Ranking antibody variants against a glutathione transferase

Our target is a glutathione transferase from the NPAAA clade: MSLQLVLLIKNIVGVSWKSVFTVDEKEREKNVAETYEGLQFLENEIKEKKFFGGEELGLVDITAVYVAYWIPLVQEIAGLELLTTEKFPNLYRWTQEFVNHPIVKESLPPRDPVFAFFKGRYEGLLASK

We start from this antibody Fv, with each chain numbered sequentially: VH: EVQLVESGGGLVQPGRSLRLSCTASGFTLSSYFMSWVRQAPGKGLEWVAEIYIKATDYHTEYAESVKGRFTISRDDSKSIVYLQMNSLRTEDTALYYCTRKEGYFDLETFYFTLSMDVWGKGTTVTVSS VL: DIQMTQSPSSVSASVGDRVTITCRASQSVRLWLNWYQQKPGKAPKLLIYAASRLQSGVPSRFSGSGSGTDFTLTISSLQPEDFASYFCQQTWKYPKTFGGGTKVEME

Co-folded model of the target and the binder:
């Protein structure tokens, strides 16, 4: 796995986060556009494969864990359409396969308290506008 | 300044009830998870209860030792958190702290954690026959 | 429940000493591990969160390390104000259990 792919994945998570938690509307729109660009690259890389490593988890899948965990979470918090079946069908399918993998499911942070915390912060952000 | 002030402690007999209050100032209570932690005389710290925010319909969690007897609640409009303690036992004797929970999200590692970043001075509950 | 075993229960040290406190979890808590300081007669104070990150205002002589089950708090050069009790806490699963504490006292 190349260093460039690792950096791309980190950037995708970062800009998806900023798509939700940035006050300035133009900055949010820029971060949404950058999120789509990164997700499109991953859509092209996953193609029809079950995982980036093929039939089994590989190193790219492990590196991309936070794409599968964080983007669905932050988009649900804000009601955004970032990573959806309509826009990125193969990548969306991958997120479901990945987070439900027995080993991965045990290793991910508990979703409910994480969602609740950031939903509260997001609602506080909106109230302060 | 951010401040938590507990009140309502006292001396009670086993089997009786007591209600603790925690008054928050210097921050918006409704945006934060809140907890109670207790410390028996000369002993360590024990997590007691936690309450989430409105977005979760005020989800609560309890230590097994107090479940069914204690109830955590909040009134965000008054900036107060409560701990209703019923069926008190001698082992509930402790200094009770109110705590604010803050979340940390590391944009480089994408780790999330919660910590008790603000503590009150505590209120003493003594359960004695 | 995830049990947090803290050692030593106490340590006698002098100003300038390097002090190391360990915390062991009965199962992995990843990096969801906090350290608190409690001075006599005072409320606890957050020192370190996420195993190794210093809370704002905490002196750099404090450091945390570890992941999974084994964690360490280090005071590189003990100062007079560091004589206190120290507690670890896991926040991975409910109940959010604390270690038994380590009392650092003047030799």
């Amino acid at each position: 796995m190349s260093l460039q792919l690792v950096l791309l994945i980190k950037n995708i998570v970062g800009v998806s986060w900023k798509s939700v938690f940035t006050v300035d509307e133009k900055e949010r729109e820029k971060n949404v556009a950058e999120t789509y660009e990164g997700l499109q690259f991953l859509e092209n890389e996953i193609k029809e494969k079950k995982f980036f490593g093929g039939e089994e988890l590989g190193l790219v899948d492990i590196t991309a864990v936070y794409v599968a965990y964080w983007i669905p979470l932050v988009q649900e918090i804000a009601g955004l359409e970032l990573l959806t079946t309509e826009k990125f069908p193969n990548l969306y399918r991958w997120t479901q396969e990945f987070v439900n993998h027995p080993i991965v499911k045990e290793s991910l942070p508990p979703r409910d308290p994480v969602f609740a915390f950031f939903k509260g912060r997001y609602e506080g952000l909106l109230a302060s506008k | 300044e951010v401040q938590l002030v507990e009140s309502g402690g006292g001396l009670v007999q086993p089997g009786r009830s007591l209600r603790l209050s925690c008054t928050a100032s210097g921050f918006t209570l409704s945006s934060y998870f809140m907890s109670w932690v207790r410390q028996a005389p000369g002993k360590g710290l024990e997590w007691v209860a936690e309450i989430y925010i409105k977005a979760t319909d005020y989800h609560t969690e309890y230590a097994e030792s107090v479940k069914g007897r204690f109830t955590i609640s909040r009134d965000d409009s008054k900036s107060i958190v409560y701990l209703q303690m019923n069926s008190l036992r001698t082992e509930d004797t402790a200094l009770y702290y109110c705590t604010r929970k803050e979340g940390y999200f590391d944009l480089e590692t994408f780790y999330f954690t919660l910590s008790m970043d603000v503590w009150g001075k505590g209120t003493t509950v003594t359960v004695s026959s | 429940d995830i049990q947090m075993t803290q050692s030593p229960s106490s340590v006698s040290a002098s100003v300038g000493d390097r002090v190391t406190i360990t915390c062991r979890a009965s199962q992995s808590v990843r990096l969801w591990l906090n350290w608190y300081q409690q001075k006599p007669g005072k409320a606890p104070k957050l020192l370190i969160y996420a195993a190794s990150r210093l809370q704002s205002g905490v002196p750099s002589r404090f450091s945390g390390s570890g992941s999974g089950t084994d964690f360490t708090l280090t005071i590189s050069s003990l100062q007079p104000e560091d004589f206190a009790s120290y507690f670890c806490q896991q926040t991975w699963k409910y109940p959010k259990t604390f270690g038994g504490g380590t009392k650092v006292e003047m030799e």

Every structure and binding outcome here comes from computation rather than experiment.

1. We begin with heavy-chain Y52F in CDR-H2, where the tyrosine rests against target P113 and A116. This change is predicted to decrease affinity, so the starting design remains the current lead. The model cannot place the candidate reliably, which leaves us no new contacts to inspect. Since only a hydroxyl is removed, that group may help position the ring or its loop.

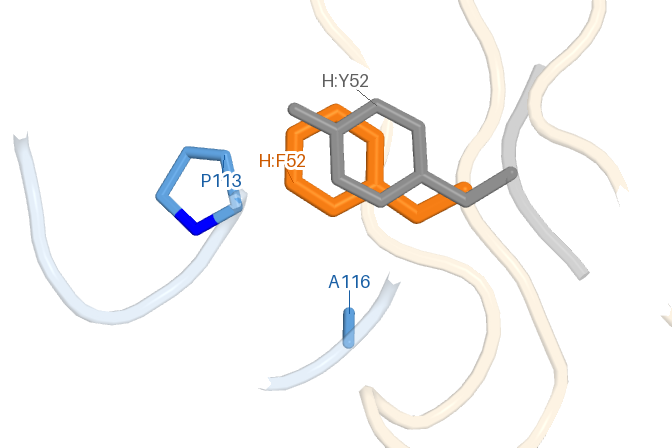
Heavy-chain Y52F, with the old side chain in gray, the new one in orange, and target P113 and A116 in blue. Throughout, dashed lines are the polar contacts of just the one model drawn; the text counts only contacts that most of the models share.

2. Next is heavy-chain F112Y in CDR-H3. This phenylalanine sits among target W70, V114, F117 and F118. The mutation is expected to impair binding, and we set it aside. No dependable bound structure emerges, but those neighbors are hydrophobic, and burying a hydroxyl among them without a hydrogen-bond partner could be costly.

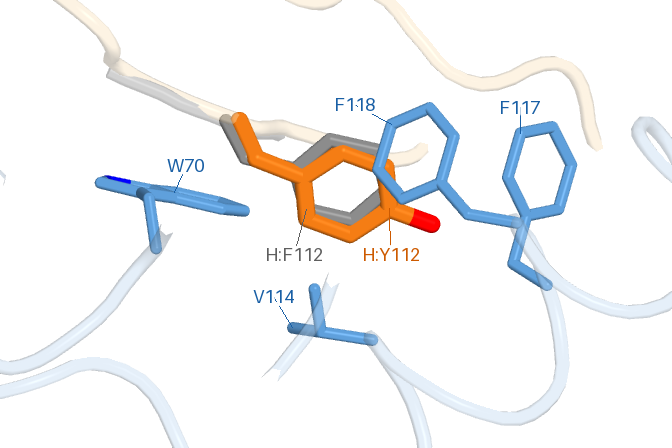
Heavy-chain F112Y with target W70, V114, F117 and F118.

3. In CDR-H1, heavy-chain F33W enlarges a ring that lies against target A116 and F117. The computed verdict is an impaired binder, so phenylalanine stays. The candidate's position on the target is uncertain. One possibility is that the larger indole fits poorly against this helical surface.

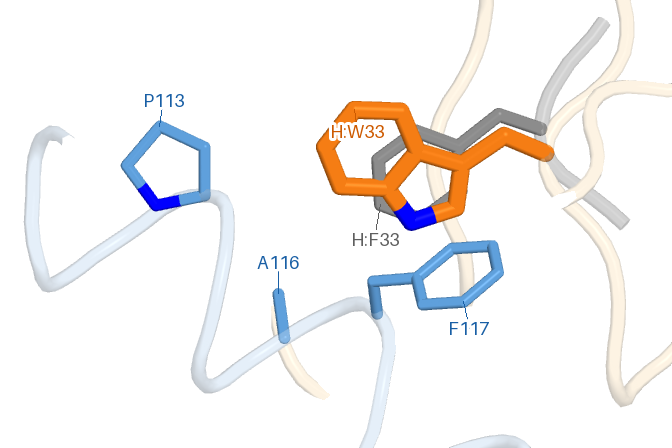
Heavy-chain F33W beside target P113, A116 and F117.

4. Now consider light-chain L33F in CDR-L1, where the leucine makes no consistent contact with the target. This is predicted to be a better binder than the current lead, and we carry it forward. The phenylalanine has no lasting contact either, so contacts do not explain the gain. It might adjust the loop that holds neighboring light-chain W32 against the target.

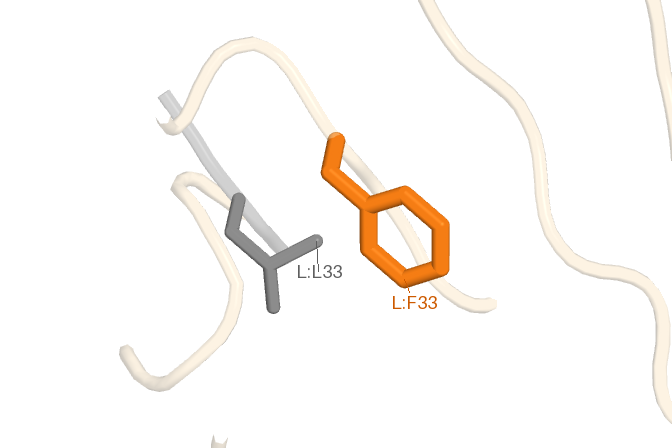
Light-chain L33F, with no target residue near enough to show.

5. Heavy-chain L107E puts a negative charge into CDR-H3, replacing a leucine that leans on target W17. It appears beneficial to predicted binding and joins the current lead. The glutamate only grazes W17, while heavy-chain Y52 picks up a contact with target A116, one also seen in the starting design. A charged side chain may be more comfortable at a partly exposed position. Nearby target R121 could also attract it, although we see no salt bridge between them.

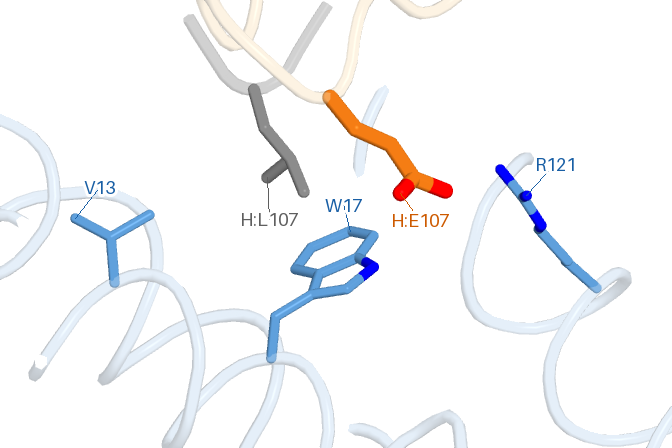
Heavy-chain L107E with target V13, W17 and R121.

6. We return to heavy-chain F33W in this updated background, with the phenylalanine still touching target A116 and F117. The change lowers modelled affinity and is not kept. The tryptophan meets target P113 and A116 but loses F117, and light-chain W92 loses a contact with target S107. That suggests the extra bulk shifts how both chains sit on the target.

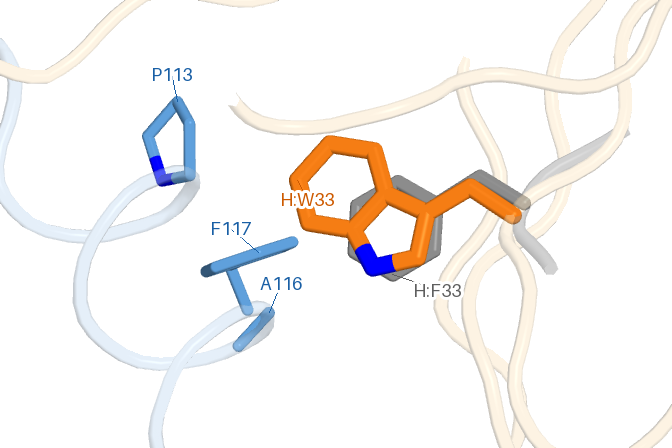
Heavy-chain F33W near target P113, A116 and F117.

7. At the same position, heavy-chain F33R swaps the ring contacting target A116 and F117 for a long, positively charged side chain. This is predicted to impair binding severely, and the current lead stands. The model settles on no trustworthy arrangement. A reasonable inference is that this nonpolar patch suits a compact ring and offers little to compensate for burying a charge.

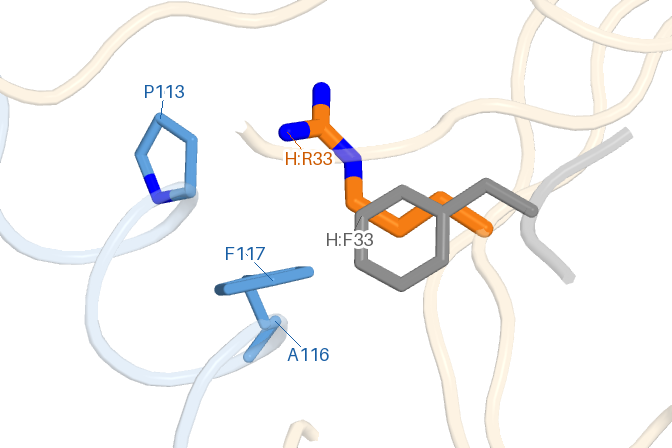
Heavy-chain F33R with target P113, A116 and F117.

8. Heavy-chain F112L replaces the CDR-H3 ring that, in the current lead, nestles against target V114, F117 and F118. Our predicted verdict is a greatly impaired binder, so we keep phenylalanine. The complex is too uncertain to read contacts from. Hydrophobicity alone seems insufficient here, perhaps because leucine lacks the reach and flat face to engage the target's aromatic rings.

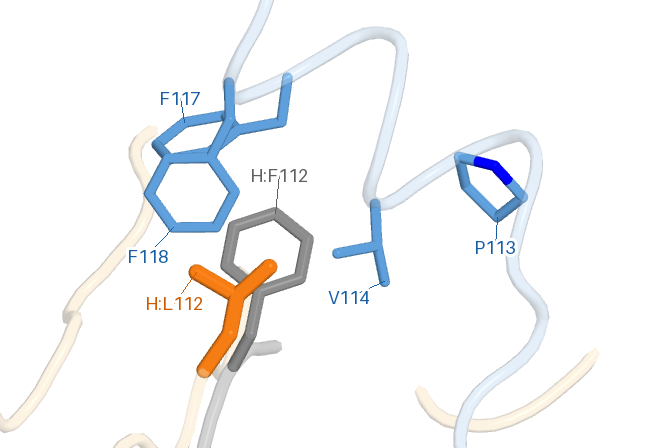
Heavy-chain F112L among target P113, V114, F117 and F118.

9. Light-chain R30S shortens a CDR-L1 arginine that both hydrogen-bonds to target S107 and lies against it. The candidate is expected to be a better binder than the current lead, and takes its place. Serine makes no persistent contact with the target, so the contacts alone do not account for this. Possibly the cost of immobilizing and desolvating the arginine outweighs what its hydrogen bond returns.

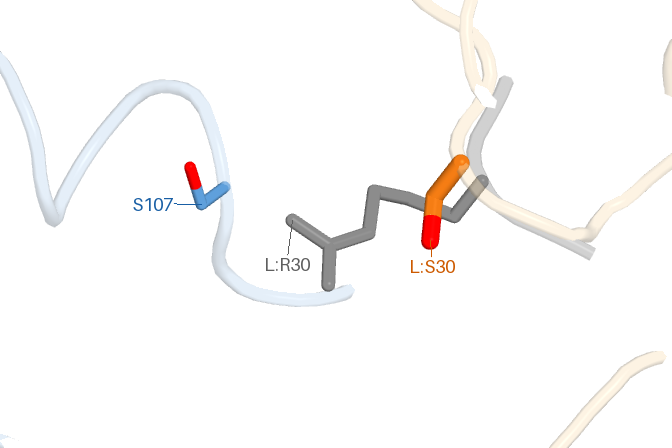
Light-chain R30S beside target S107.

10. With that serine in place, we look again at heavy-chain F33W. The phenylalanine now touches target P113, A116 and F117. The mutation appears detrimental to computed binding and is dropped. This time tryptophan keeps all the same partners, so a missing contact is not the explanation. Having ranked lower in three backgrounds, it may simply match the shape of this surface less well.

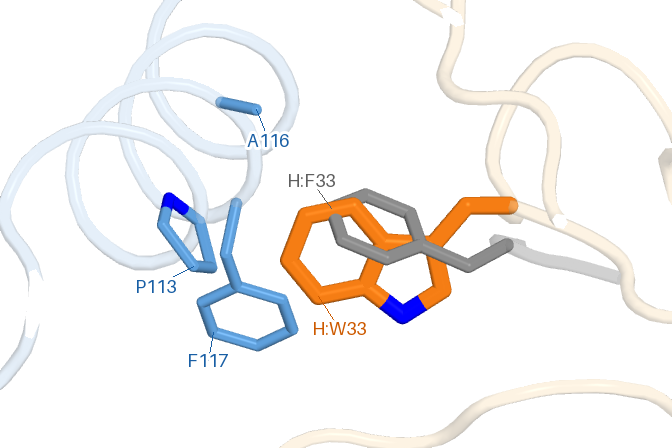
Heavy-chain F33W alongside target P113, A116 and F117.

11. Heavy-chain F112D introduces aspartate where the CDR-H3 phenylalanine meets target V114, F117 and F118. This change is expected to decrease affinity sharply, and we leave it behind. The model finds no convincing way to seat the candidate. Aspartate presumably both leaves a gap and brings a charge into a hydrophobic patch. Together with tyrosine and leucine, it points to a need for a fully nonpolar aromatic ring.

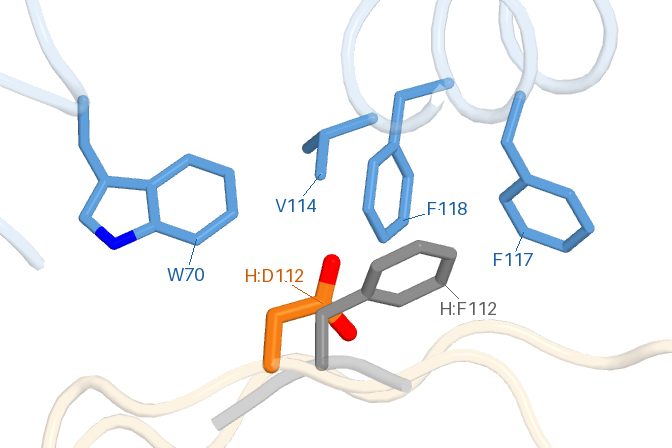
Heavy-chain F112D with target W70, V114, F117 and F118.

12. Near the base of CDR-H3, heavy-chain K101V replaces a lysine that has no stable contact with the target. It is predicted to improve binding, and this candidate becomes the current lead. Valine does not engage the target consistently either, so any explanation is indirect. A compact, beta-branched residue might steady the loop that presents heavy-chain F105, F110 and F112, or the loss of positive charge might help.

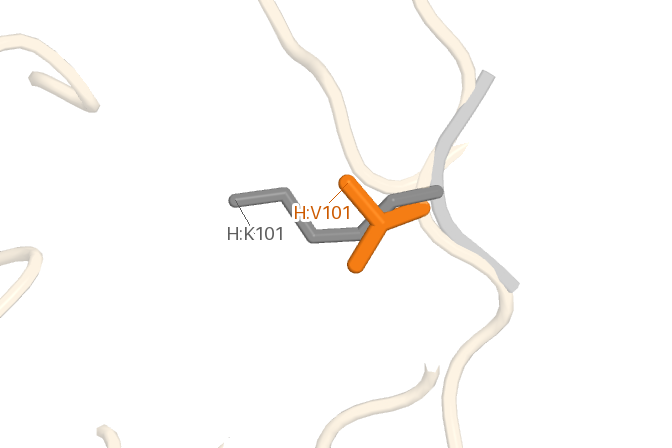
Heavy-chain K101V, with no target residue close enough to appear.

13. Heavy-chain F33M offers a flexible, nonpolar side chain in place of the ring on target P113, A116 and F117. The modelled verdict is a weaker binder, and the current lead is unchanged. Methionine keeps P113 and A116 but loses F117. Meanwhile, heavy-chain Y52 gains target D112, and heavy-chain I53 gains target A116 and K119. These additions apparently cannot make up for the fit of the phenyl ring.

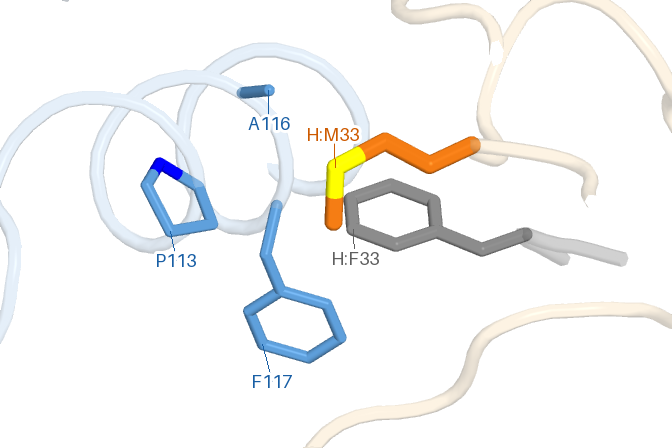
Heavy-chain F33M with target P113, A116 and F117.

14. Heavy-chain L114F enlarges a CDR-H3 leucine that only brushes target P113. It is modelled as a poorer binder than the current lead, so leucine stays. The phenylalanine does settle against target P113 and F117, so the loss is not evident from its contacts. It may crowd heavy-chain F33, which already uses both of those residues.

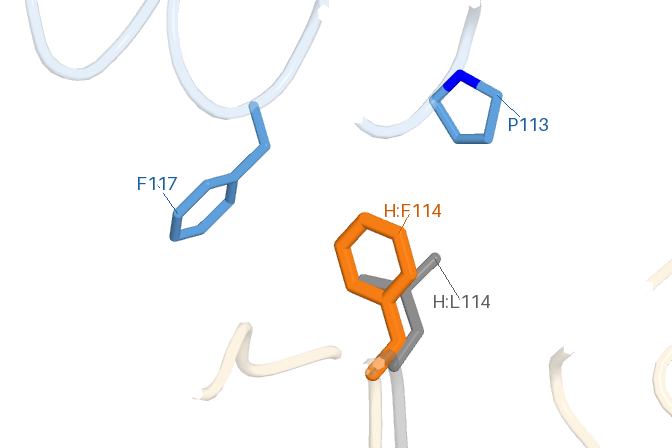
Heavy-chain L114F beside target P113 and F117.

15. Light-chain W32L changes the CDR-L1 tryptophan that spans target P109 and P110 in a loop and P113 and V114 in the adjoining helix. It appears strongly detrimental to predicted binding, and we retain tryptophan. Leucine holds none of those contacts, and light-chain W92 also loses target P110. Proline rings stack well against aromatic faces, so the broad indole plausibly anchors this part of the interface.

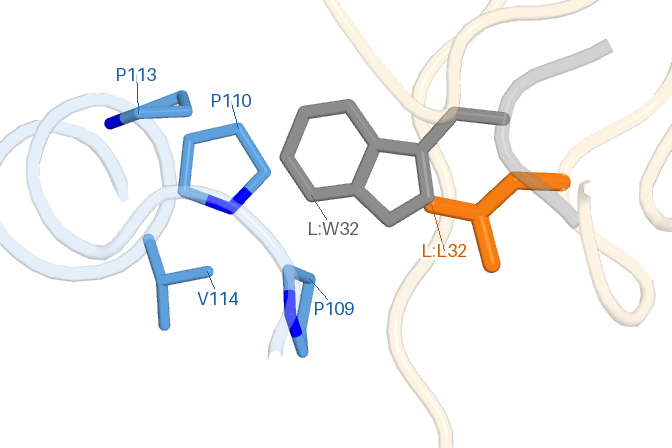
Light-chain W32L with target P109, P110, P113 and V114.

16. Heavy-chain Y52E puts glutamate in place of the CDR-H2 tyrosine lying on target P113 and A116. The change greatly decreases computed affinity and is not adopted. Glutamate makes no sustained contact with the target. Losing the ring's packing is a likely cause, and nearby target D112 may repel the new charge. Recalling phenylalanine at this position, both ring and hydroxyl seem to matter.

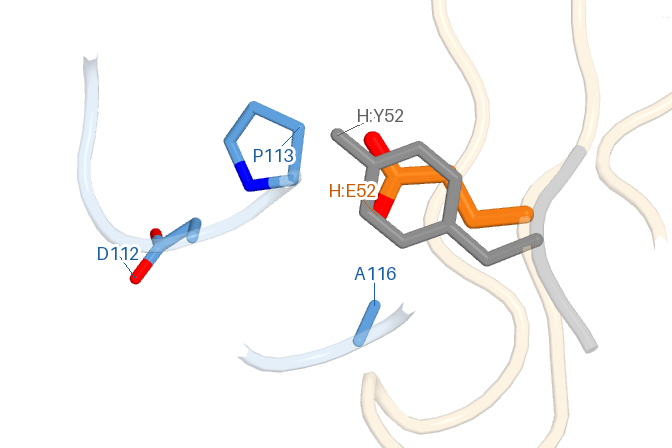
Heavy-chain Y52E near target D112, P113 and A116.

The best design in this series combines light-chain L33F and R30S with heavy-chain K101V and L107E, and is predicted to bind far better than the start. Here is its sequence: VH: EVQLVESGGGLVQPGRSLRLSCTASGFTLSSYFMSWVRQAPGKGLEWVAEIYIKATDYHTEYAESVKGRFTISRDDSKSIVYLQMNSLRTEDTALYYCTRVEGYFDEETFYFTLSMDVWGKGTTVTVSS VL: DIQMTQSPSSVSASVGDRVTITCRASQSVSLWFNWYQQKPGKAPKLLIYAASRLQSGVPSRFSGSGSGTDFTLTISSLQPEDFASYFCQQTWKYPKTFGGGTKVEME

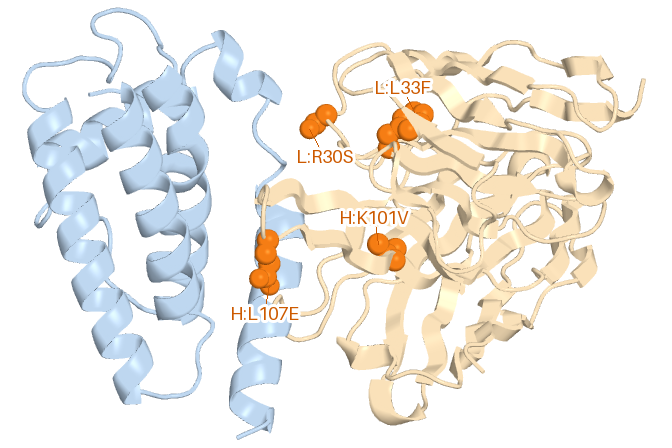
The whole final complex, with the target in pale blue, the binder in pale orange, and side chains that differ from the start as orange spheres.

So what does this target want from a binder? In the confidently modelled final complex, aromatic side chains carry most of the interface. Heavy-chain F105, F110 and F112 together cover a hydrophobic surface formed by target V13, W17, Y66, W70, V114, F117 and F118. Heavy-chain F33 and Y52 lie along the helix bearing target P113, A116 and F117, with heavy-chain A55 and T56 extending the contact to target K119 and F115. Light-chain W32 and W92 cover the proline-rich stretch around target P109 and P110.

The predictions favor phenylalanine at heavy-chain 33 and 112, tyrosine at heavy-chain 52, and tryptophan at light-chain 32. The other aromatic residues at the interface are not varied, so their case rests on contacts alone. Where direct contact is sparse, the predictions favor valine at heavy-chain 101, glutamate at heavy-chain 107, serine at light-chain 30 and phenylalanine at light-chain 33. They argue against enlarging heavy-chain F33 or L114, against trading the tested aromatic rings for nonaromatic side chains, and especially against placing a charge at heavy-chain 33, 52 or 112.